Biochemist: The target is a DUF4332 domain-containing protein from Aetokthonos hydrillicola, and the design is a 63-residue minibinder.

Target: MTVARHVTVARYRGGRTLNVPVIKDSGVLSIRESSRLLRIKSPHTINSYLKHLDLTDRDFLSWDELKEILSLREFLGLNPGQNSKAMFVLLRSRNQLATIFNENHINIEEKLERIKDDYYKQQRR

Starting design: PSLADLEEGAQMKKLTRDFIENNFRMGKISKERMDEKLRELDRIEVGDVDAIMAFYMSFTLSL

A model of the two together, with the target as the first chain:
């Protein structure tokens, strides 16, 4: 059921966050939780990422939005430098991030699933 | 090429130049390799955004 899986992924990532009317609290994760899950200790760093990704002025982020921040973090690890956030945005707009991550053996989906697993295990305690 | 392509291409050439030079400053490539890559970049037409992007990705993978 490939089409059903595709729709399910959209519900998980796109339908709740990309296509939602601007309902401020449609996300799942607070900014503080997102920073902790990504091990980003500096508020300046997380805020800089949010600004470059157009994710400002919200209280919560979806898992898809967390994936975007994770992707930016991994890209900056490969391409350090002051202008690398601008390059990330350009490469994302041209759908080239997957190529760069694959060639560098970075599996964003696997990393995100590990973060989700840790989060939900903590919720069960 | 459209005006948008020229603007995006110019931005990407600038970012690619900065990245090449930064790798030299960080000691990851020699001056000779930096100069070679900057000459290759300069030969790419600014309106050919796809070629500039492919060049950036090829350089990144070569590091």
């Amino acid at each position: 059921m490939t089409v059903a899986r595709h729709v399910t992924v959209a519900r998980y990532r796109g339908g709740r966050t990309l296509n939602v009317p601007v309902i401020k609290d449609s996300g799942v994760l607070s900014i503080r939780e997102s920073s902790r899950l990504l091990r980003i200790k500096s508020p300046h760093t997380i805020n800089s990422y949010l600004k470059h990704l157009d994710l400002t002025d919200r209280d919560f982020l979806s898992w898809d939005e967390l994936k975007e921040i994770l992707s930016l973090r991994e890209f900056l690890g490969l391409n350090p430098g002051q202008n690398s956030k601008a390059m990330f945005v350009l490469l994302r707009s041209r759908n080239q991030l997957a190529t760069i991550f694959n060639e560098n053996h970075i599996n964003i989906e696997e990393k995100l699933e590990r973060i989700k697993d840790d989060y939900y295990k903590q919720q069960r305690r | 090429p459209s005006l948008a392509d020229l603007e995006e291409g110019a931005q990407m050439k600038k970012l690619t130049r900065d990245f090449i030079e930064n790798n030299f400053r960080m000691g990851k490539i020699s001056k000779e390799r930096m100069d070679e890559k900057l000459r290759e970049l300069d030969r790419i037409e600014v309106g050919d955004v796809d070629a500039i992007m492919a060049f950036y990705m090829s350089f990144t993978l070569s590091l």

How do they fit together?

Structural biologist: Every structure and binding outcome here is computed rather than measured. Binder helix 1 runs along the target's Asn79–Asn83 loop and the helical face bearing Ala86, Met87 and Leu90. Helix 3 covers target Met87, Leu91 and the stretch from Arg94 to Glu103. Binder Glu8 and Asp50 both form salt bridges with target Arg94. Each trial is compared with the baseline, the best design so far.

Biochemist: What does M26K+V46P do?

Structural biologist: Computed binding is essentially unchanged, so the baseline stays. Met26 in helix 1 rests on target Pro80, which lysine only grazes. Loop position 46 makes no lasting target contact as valine or proline.

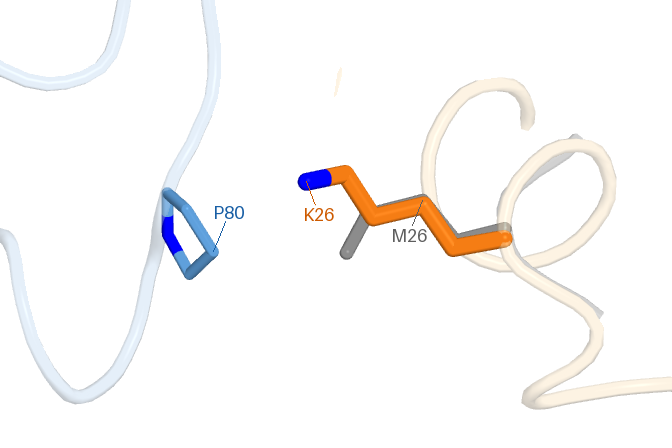
M26K beside target Pro80, with the old side chain gray, the new one orange and target residues blue. Each close-up shows one of several predicted models, with close polar atoms joined by dashes; some don't hold up in repeat predictions, and the text doesn't count them.

Biochemist: And E8Q+T16I+D18E, all in helix 1?

Structural biologist: Predicted affinity decreases, and the set is dropped. Gln8 still lies against target Leu90, but its link to Arg94 changes from a salt bridge to a hydrogen bond. Ile16 packs against target Met87, which threonine only brushed, and Glu18 keeps the hydrogen bond to target Asn83 while adding packing. The lost charge pair may outweigh those gains, though it isn't tested alone.

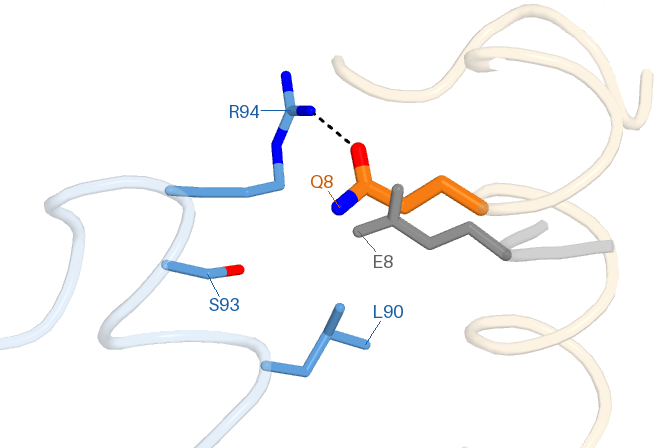
E8Q with target Leu90, Ser93 and Arg94.

Biochemist: What about M53L, in helix 3?

Structural biologist: It outperforms the start in silico and becomes the baseline. Methionine touches target Leu91, Arg94 and Gln96, while leucine keeps only Arg94 and Gln96. The contacts don't explain the gain; perhaps the less flexible leucine costs less to hold in place.

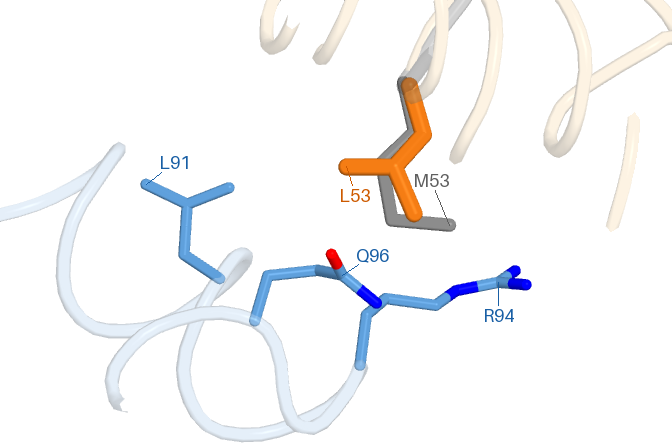
M53L with target Leu91, Arg94 and Gln96, the old binder superimposed on the new pose.

Biochemist: How does V49P+T60A fare?

Structural biologist: Computed binding goes up, and both helix 3 substitutions carry forward. Pro49 hardly reaches target Arg94, where valine packed, and Ala60 gives up threonine's hydrogen bond to target Asn79. Meanwhile, binder Met12 gains contact with Arg94. Proline often suits the start of a helix and alanine favors helices, so the benefit may be structural, but their effects can't be separated.

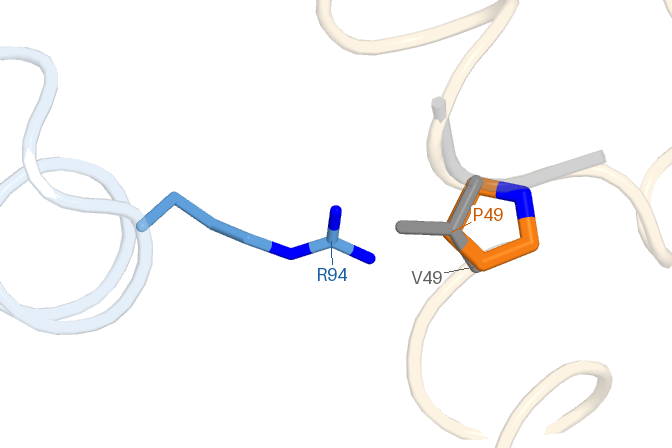
V49P near target Arg94.

Biochemist: What happens with N22L+L61E?

Structural biologist: Predicted affinity decreases sharply, so neither is kept. Asn22 in helix 1 hydrogen-bonds to the backbone of target Pro80; leucine can only pack against Pro80 and Asn79. In helix 3, Leu61 lies against target Glu103, and glutamate there brings two negative charges together. Either change could be costly. Binder Met12 also loses Arg94.

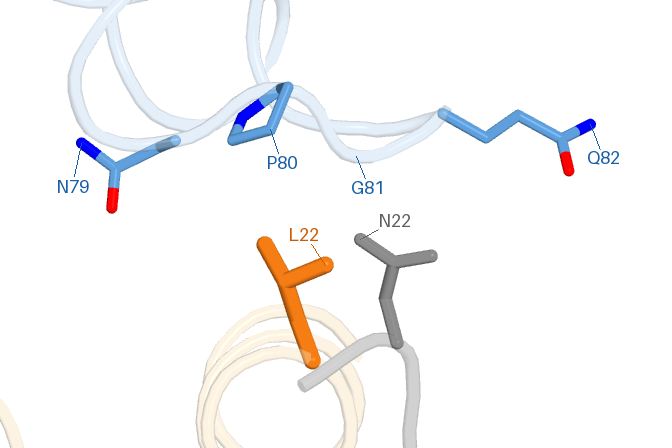
N22L beside target Asn79, Pro80, Gly81 and Gln82.

Biochemist: And E8K+Y56W?

Structural biologist: The pair is predicted to bind far worse, with no reliable placement on the target, and is discarded. Lysine puts a positive charge where Glu8 paired with target Arg94. Tyr56 in helix 3 sits against target Met87 and Leu91, where tryptophan may be too bulky. Repulsion and crowding are both only inferences.

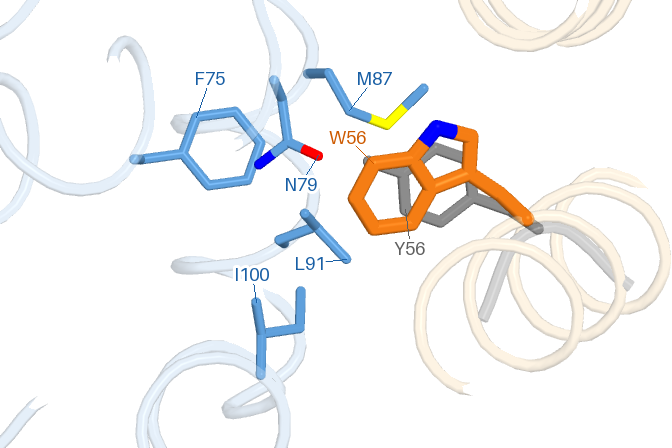
Y56W among target Phe75, Asn79, Met87, Leu91 and Ile100.

Biochemist: What comes of E8L+L15I+K28N?

Structural biologist: Computed binding goes down steeply, the pose becomes uncertain, and the baseline stands. Leu8 cannot form the salt bridge to target Arg94. Leu15 in helix 1 covers target Asn83, Ala86 and Met87, and isoleucine, branching nearer the backbone, may fit poorly there. Loop residue Lys28 only skims target Leu78, making it a less obvious cause.

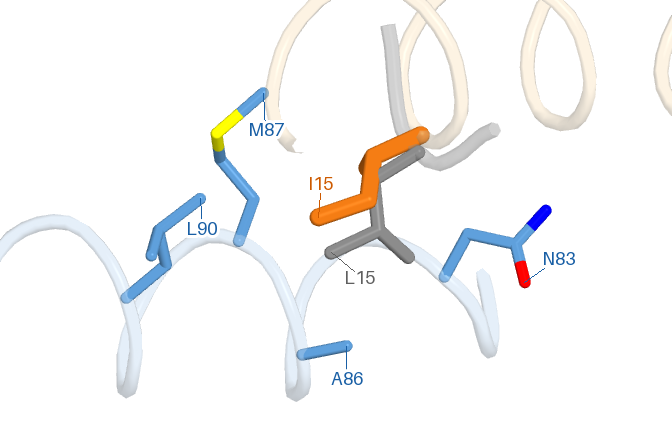
L15I with target Asn83, Ala86, Met87 and Leu90.

Biochemist: How about N22H+L61N?

Structural biologist: It underperforms badly in silico and is set aside. His22 packs against target Pro80 and Gly81 without asparagine's backbone hydrogen bond. Asn61 scarcely reaches target Glu103, and binder Met12 loses target Leu90 and Arg94. No like charges are introduced this time, so repulsion can't be the whole story for these two positions.

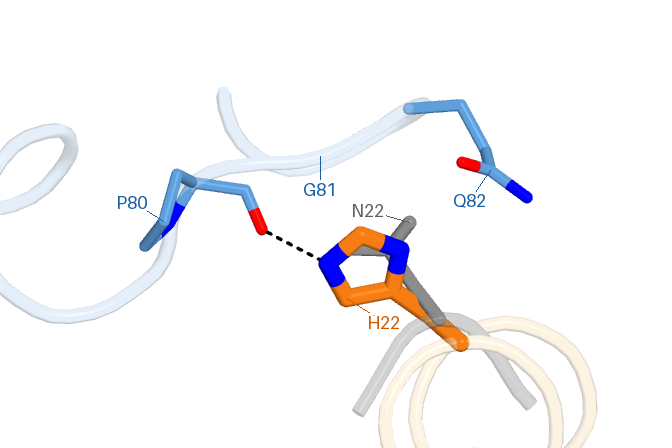
N22H beside target Pro80, Gly81 and Gln82.

Biochemist: What does F19Y+L53M+M57K give?

Structural biologist: It is expected to hurt considerably and isn't adopted. Tyr19 in helix 1 adds a hydrogen bond to target Asn79, against which phenylalanine already packed, and Met53 regains target Leu91. In helix 3, Lys57 trades methionine's packing on target Gln96, Thr99 and Ile100 for a hydrogen bond to Gln96. Elsewhere in the binder, Glu8 gains packing and Tyr56 bonds to Asn79, while Met12 loses Arg94 and Asn22 its backbone bond. Lost nonpolar cover at 57 is a plausible cause, alongside the reversal of M53L.

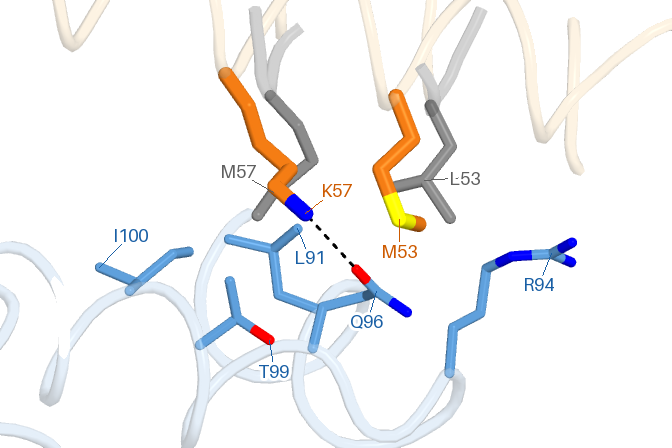
L53M and M57K with target Leu91, Arg94, Gln96, Thr99 and Ile100.

Biochemist: And M57Y alone?

Structural biologist: Predicted affinity decreases greatly, and no dependable pose emerges, so methionine stays. Here a single substitution is responsible. The surface formed by target Gln96, Thr99 and Ile100 probably suits a slender, flexible, nonpolar chain better than a rigid ring or a charged tip.

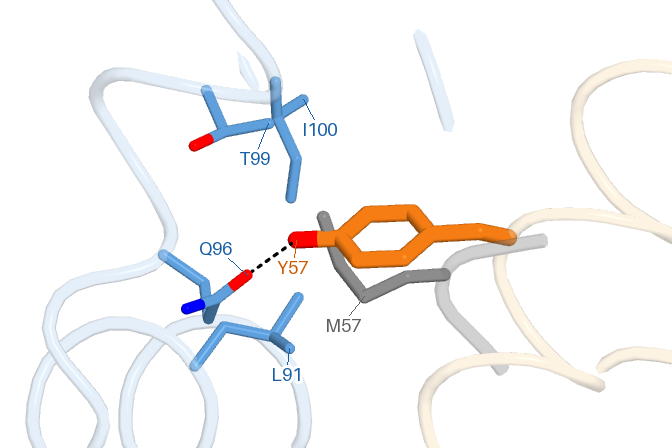
M57Y with target Leu91, Gln96, Thr99 and Ile100.

Biochemist: What about K28F+L53F+Y56W?

Structural biologist: That variant is predicted to bind much worse and is dropped; its position on the target is unresolved. Larger rings replace Leu53, by target Arg94 and Gln96, and Tyr56, by target Met87 and Leu91, possibly overfilling that face. Phe28 also puts a ring in the loop near target Leu78. Both tryptophan variants fare poorly in silico, but neither isolates it.

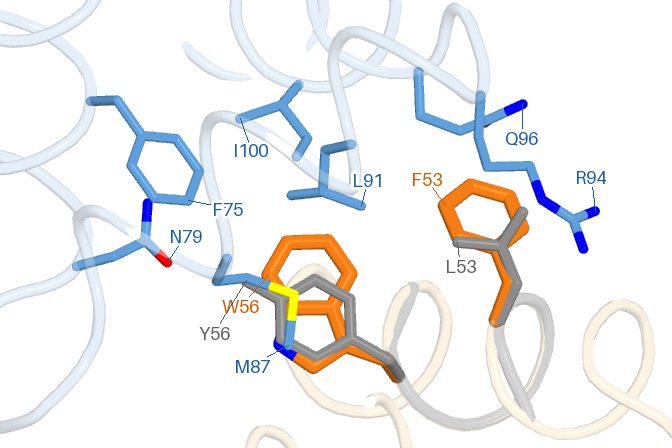
Y56W and L53F near target Met87, Leu91, Arg94 and Gln96, the variant overlaid on the earlier design's pose.

Biochemist: What does S58R do?

Structural biologist: Computed binding holds about level, and the baseline is unchanged. Neither serine nor arginine at this helix 3 position has a steady target partner.

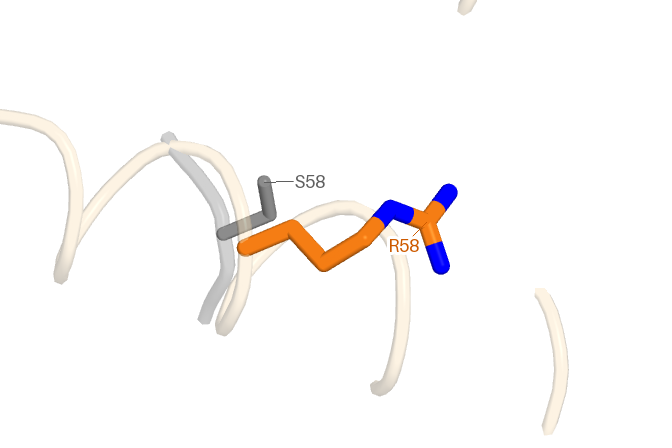
S58R, with no target residue close enough to be drawn.

Biochemist: And Q11N+Y56F+S58R?

Structural biologist: This set is expected to help, and it becomes the baseline. Asn11 in helix 1 makes only glancing contact with target Leu90, where glutamine packed. Phe56 keeps target Met87 and Leu91 while shedding the hydroxyl, which may suit those nonpolar neighbors. Arg58 still has no partner. Binder Leu61 gains target Thr99, and Met12 loses Arg94. Since S58R alone made little difference, the gain probably comes from Q11N, Y56F or both.

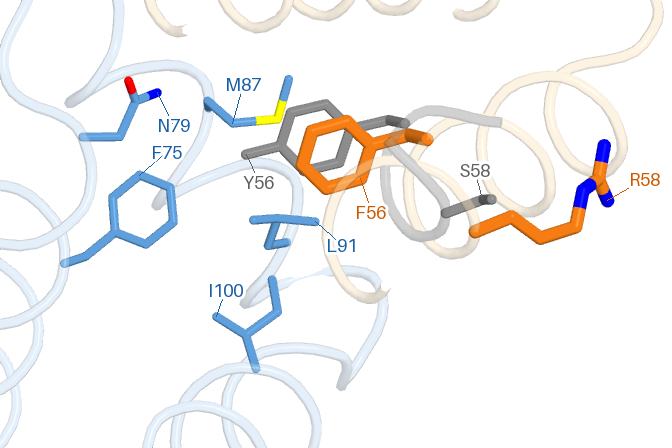
Y56F and S58R, with target Phe75, Asn79, Met87, Leu91 and Ile100.

Biochemist: How does L15V+D35E compare?

Structural biologist: Computed binding goes down a long way, leaving no trustworthy pose, and the pair is rejected. Leu15 now spans target Asn83, Ala86, Met87 and Leu90, and valine may be too short to do so. Asp35 in helix 2 has no stable target contact to lose.

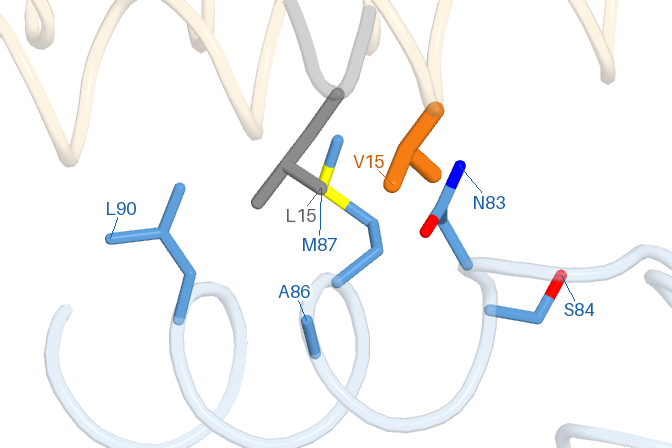
L15V with target Asn83, Ser84, Ala86, Met87 and Leu90.

Biochemist: And L15V+D48A?

Structural biologist: It also underperforms heavily in silico, with doubtful docking, and is not kept. Loop residue Asp48 has no regular target partner either, so the shared L15V is the likely cause. Together with the isoleucine variant, this suggests that position 15 needs leucine's shape as well as its hydrophobicity.

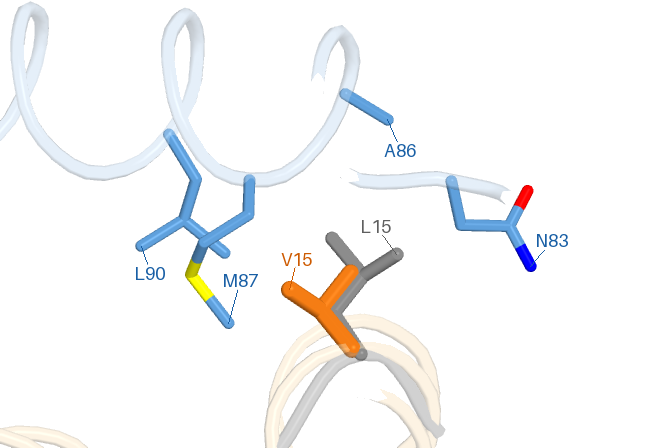
L15V with target Asn83, Ala86, Met87 and Leu90, the variant overlaid on the earlier design's pose.

Biochemist: What about R25E+M26E, in helix 1?

Structural biologist: Predicted affinity decreases markedly, so the baseline holds. Position 25 has no consistent target contact before or after. Glu26 keeps target Pro80 but loses methionine's packing on Asn79, and binder Leu61 loses target Thr99. Lysine was tolerated at 26 earlier, so the shift toward negative charge may matter more than losing methionine. The contacts don't settle it.

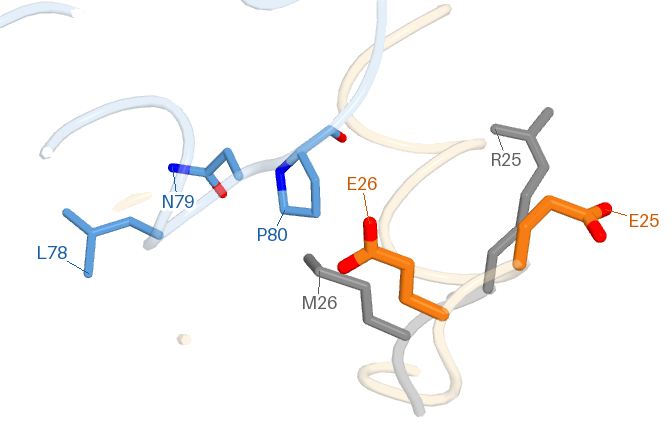
M26E and R25E near target Leu78, Asn79 and Pro80.

Biochemist: Which design comes out best overall?

Structural biologist: The one carrying Q11N+V49P+M53L+Y56F+S58R+T60A. It is predicted to bind far better than the start, and its modelled interface is confident.

Final design: PSLADLEEGANMKKLTRDFIENNFRMGKISKERMDEKLRELDRIEVGDPDAILAFFMRFALSL

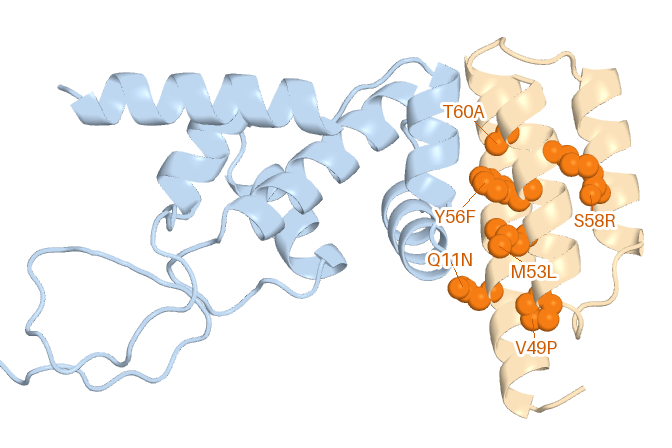
The final complex, target pale blue and binder pale orange, with side chains that differ from the start as orange spheres.

Biochemist: So what does this target want from a binder?

Structural biologist: The predictions favor a closely fitted nonpolar center. Binder Leu15 covers target Asn83, Ala86, Met87 and Leu90, with Met12 also on Leu90. From helix 3, Leu53 meets target Arg94 and Gln96, Phe56 meets Met87 and Leu91, Met57 meets Gln96, Thr99 and Ile100, and Leu61 meets Thr99 and Glu103.

Around that center, they favor acidic residues at binder positions 8 and 50, paired with target Arg94. Along the target loop, binder Asp18 hydrogen-bonds to Asn83 and Lys28 to the Leu78 backbone, while Phe19 and Met26 pack against Asn79, with Met26 also on Pro80. Asn22 looks worth keeping, though its backbone bond isn't among the final contacts and it never changes alone.

The clearest thing to avoid is tyrosine at 57, followed by valine at 15. From combined substitutions only, the predictions also disfavor losing the charge at 8, isoleucine at 15, larger rings at 53 or 56, lysine at 57, polar or acidic residues at 61, and glutamates at 25 and 26.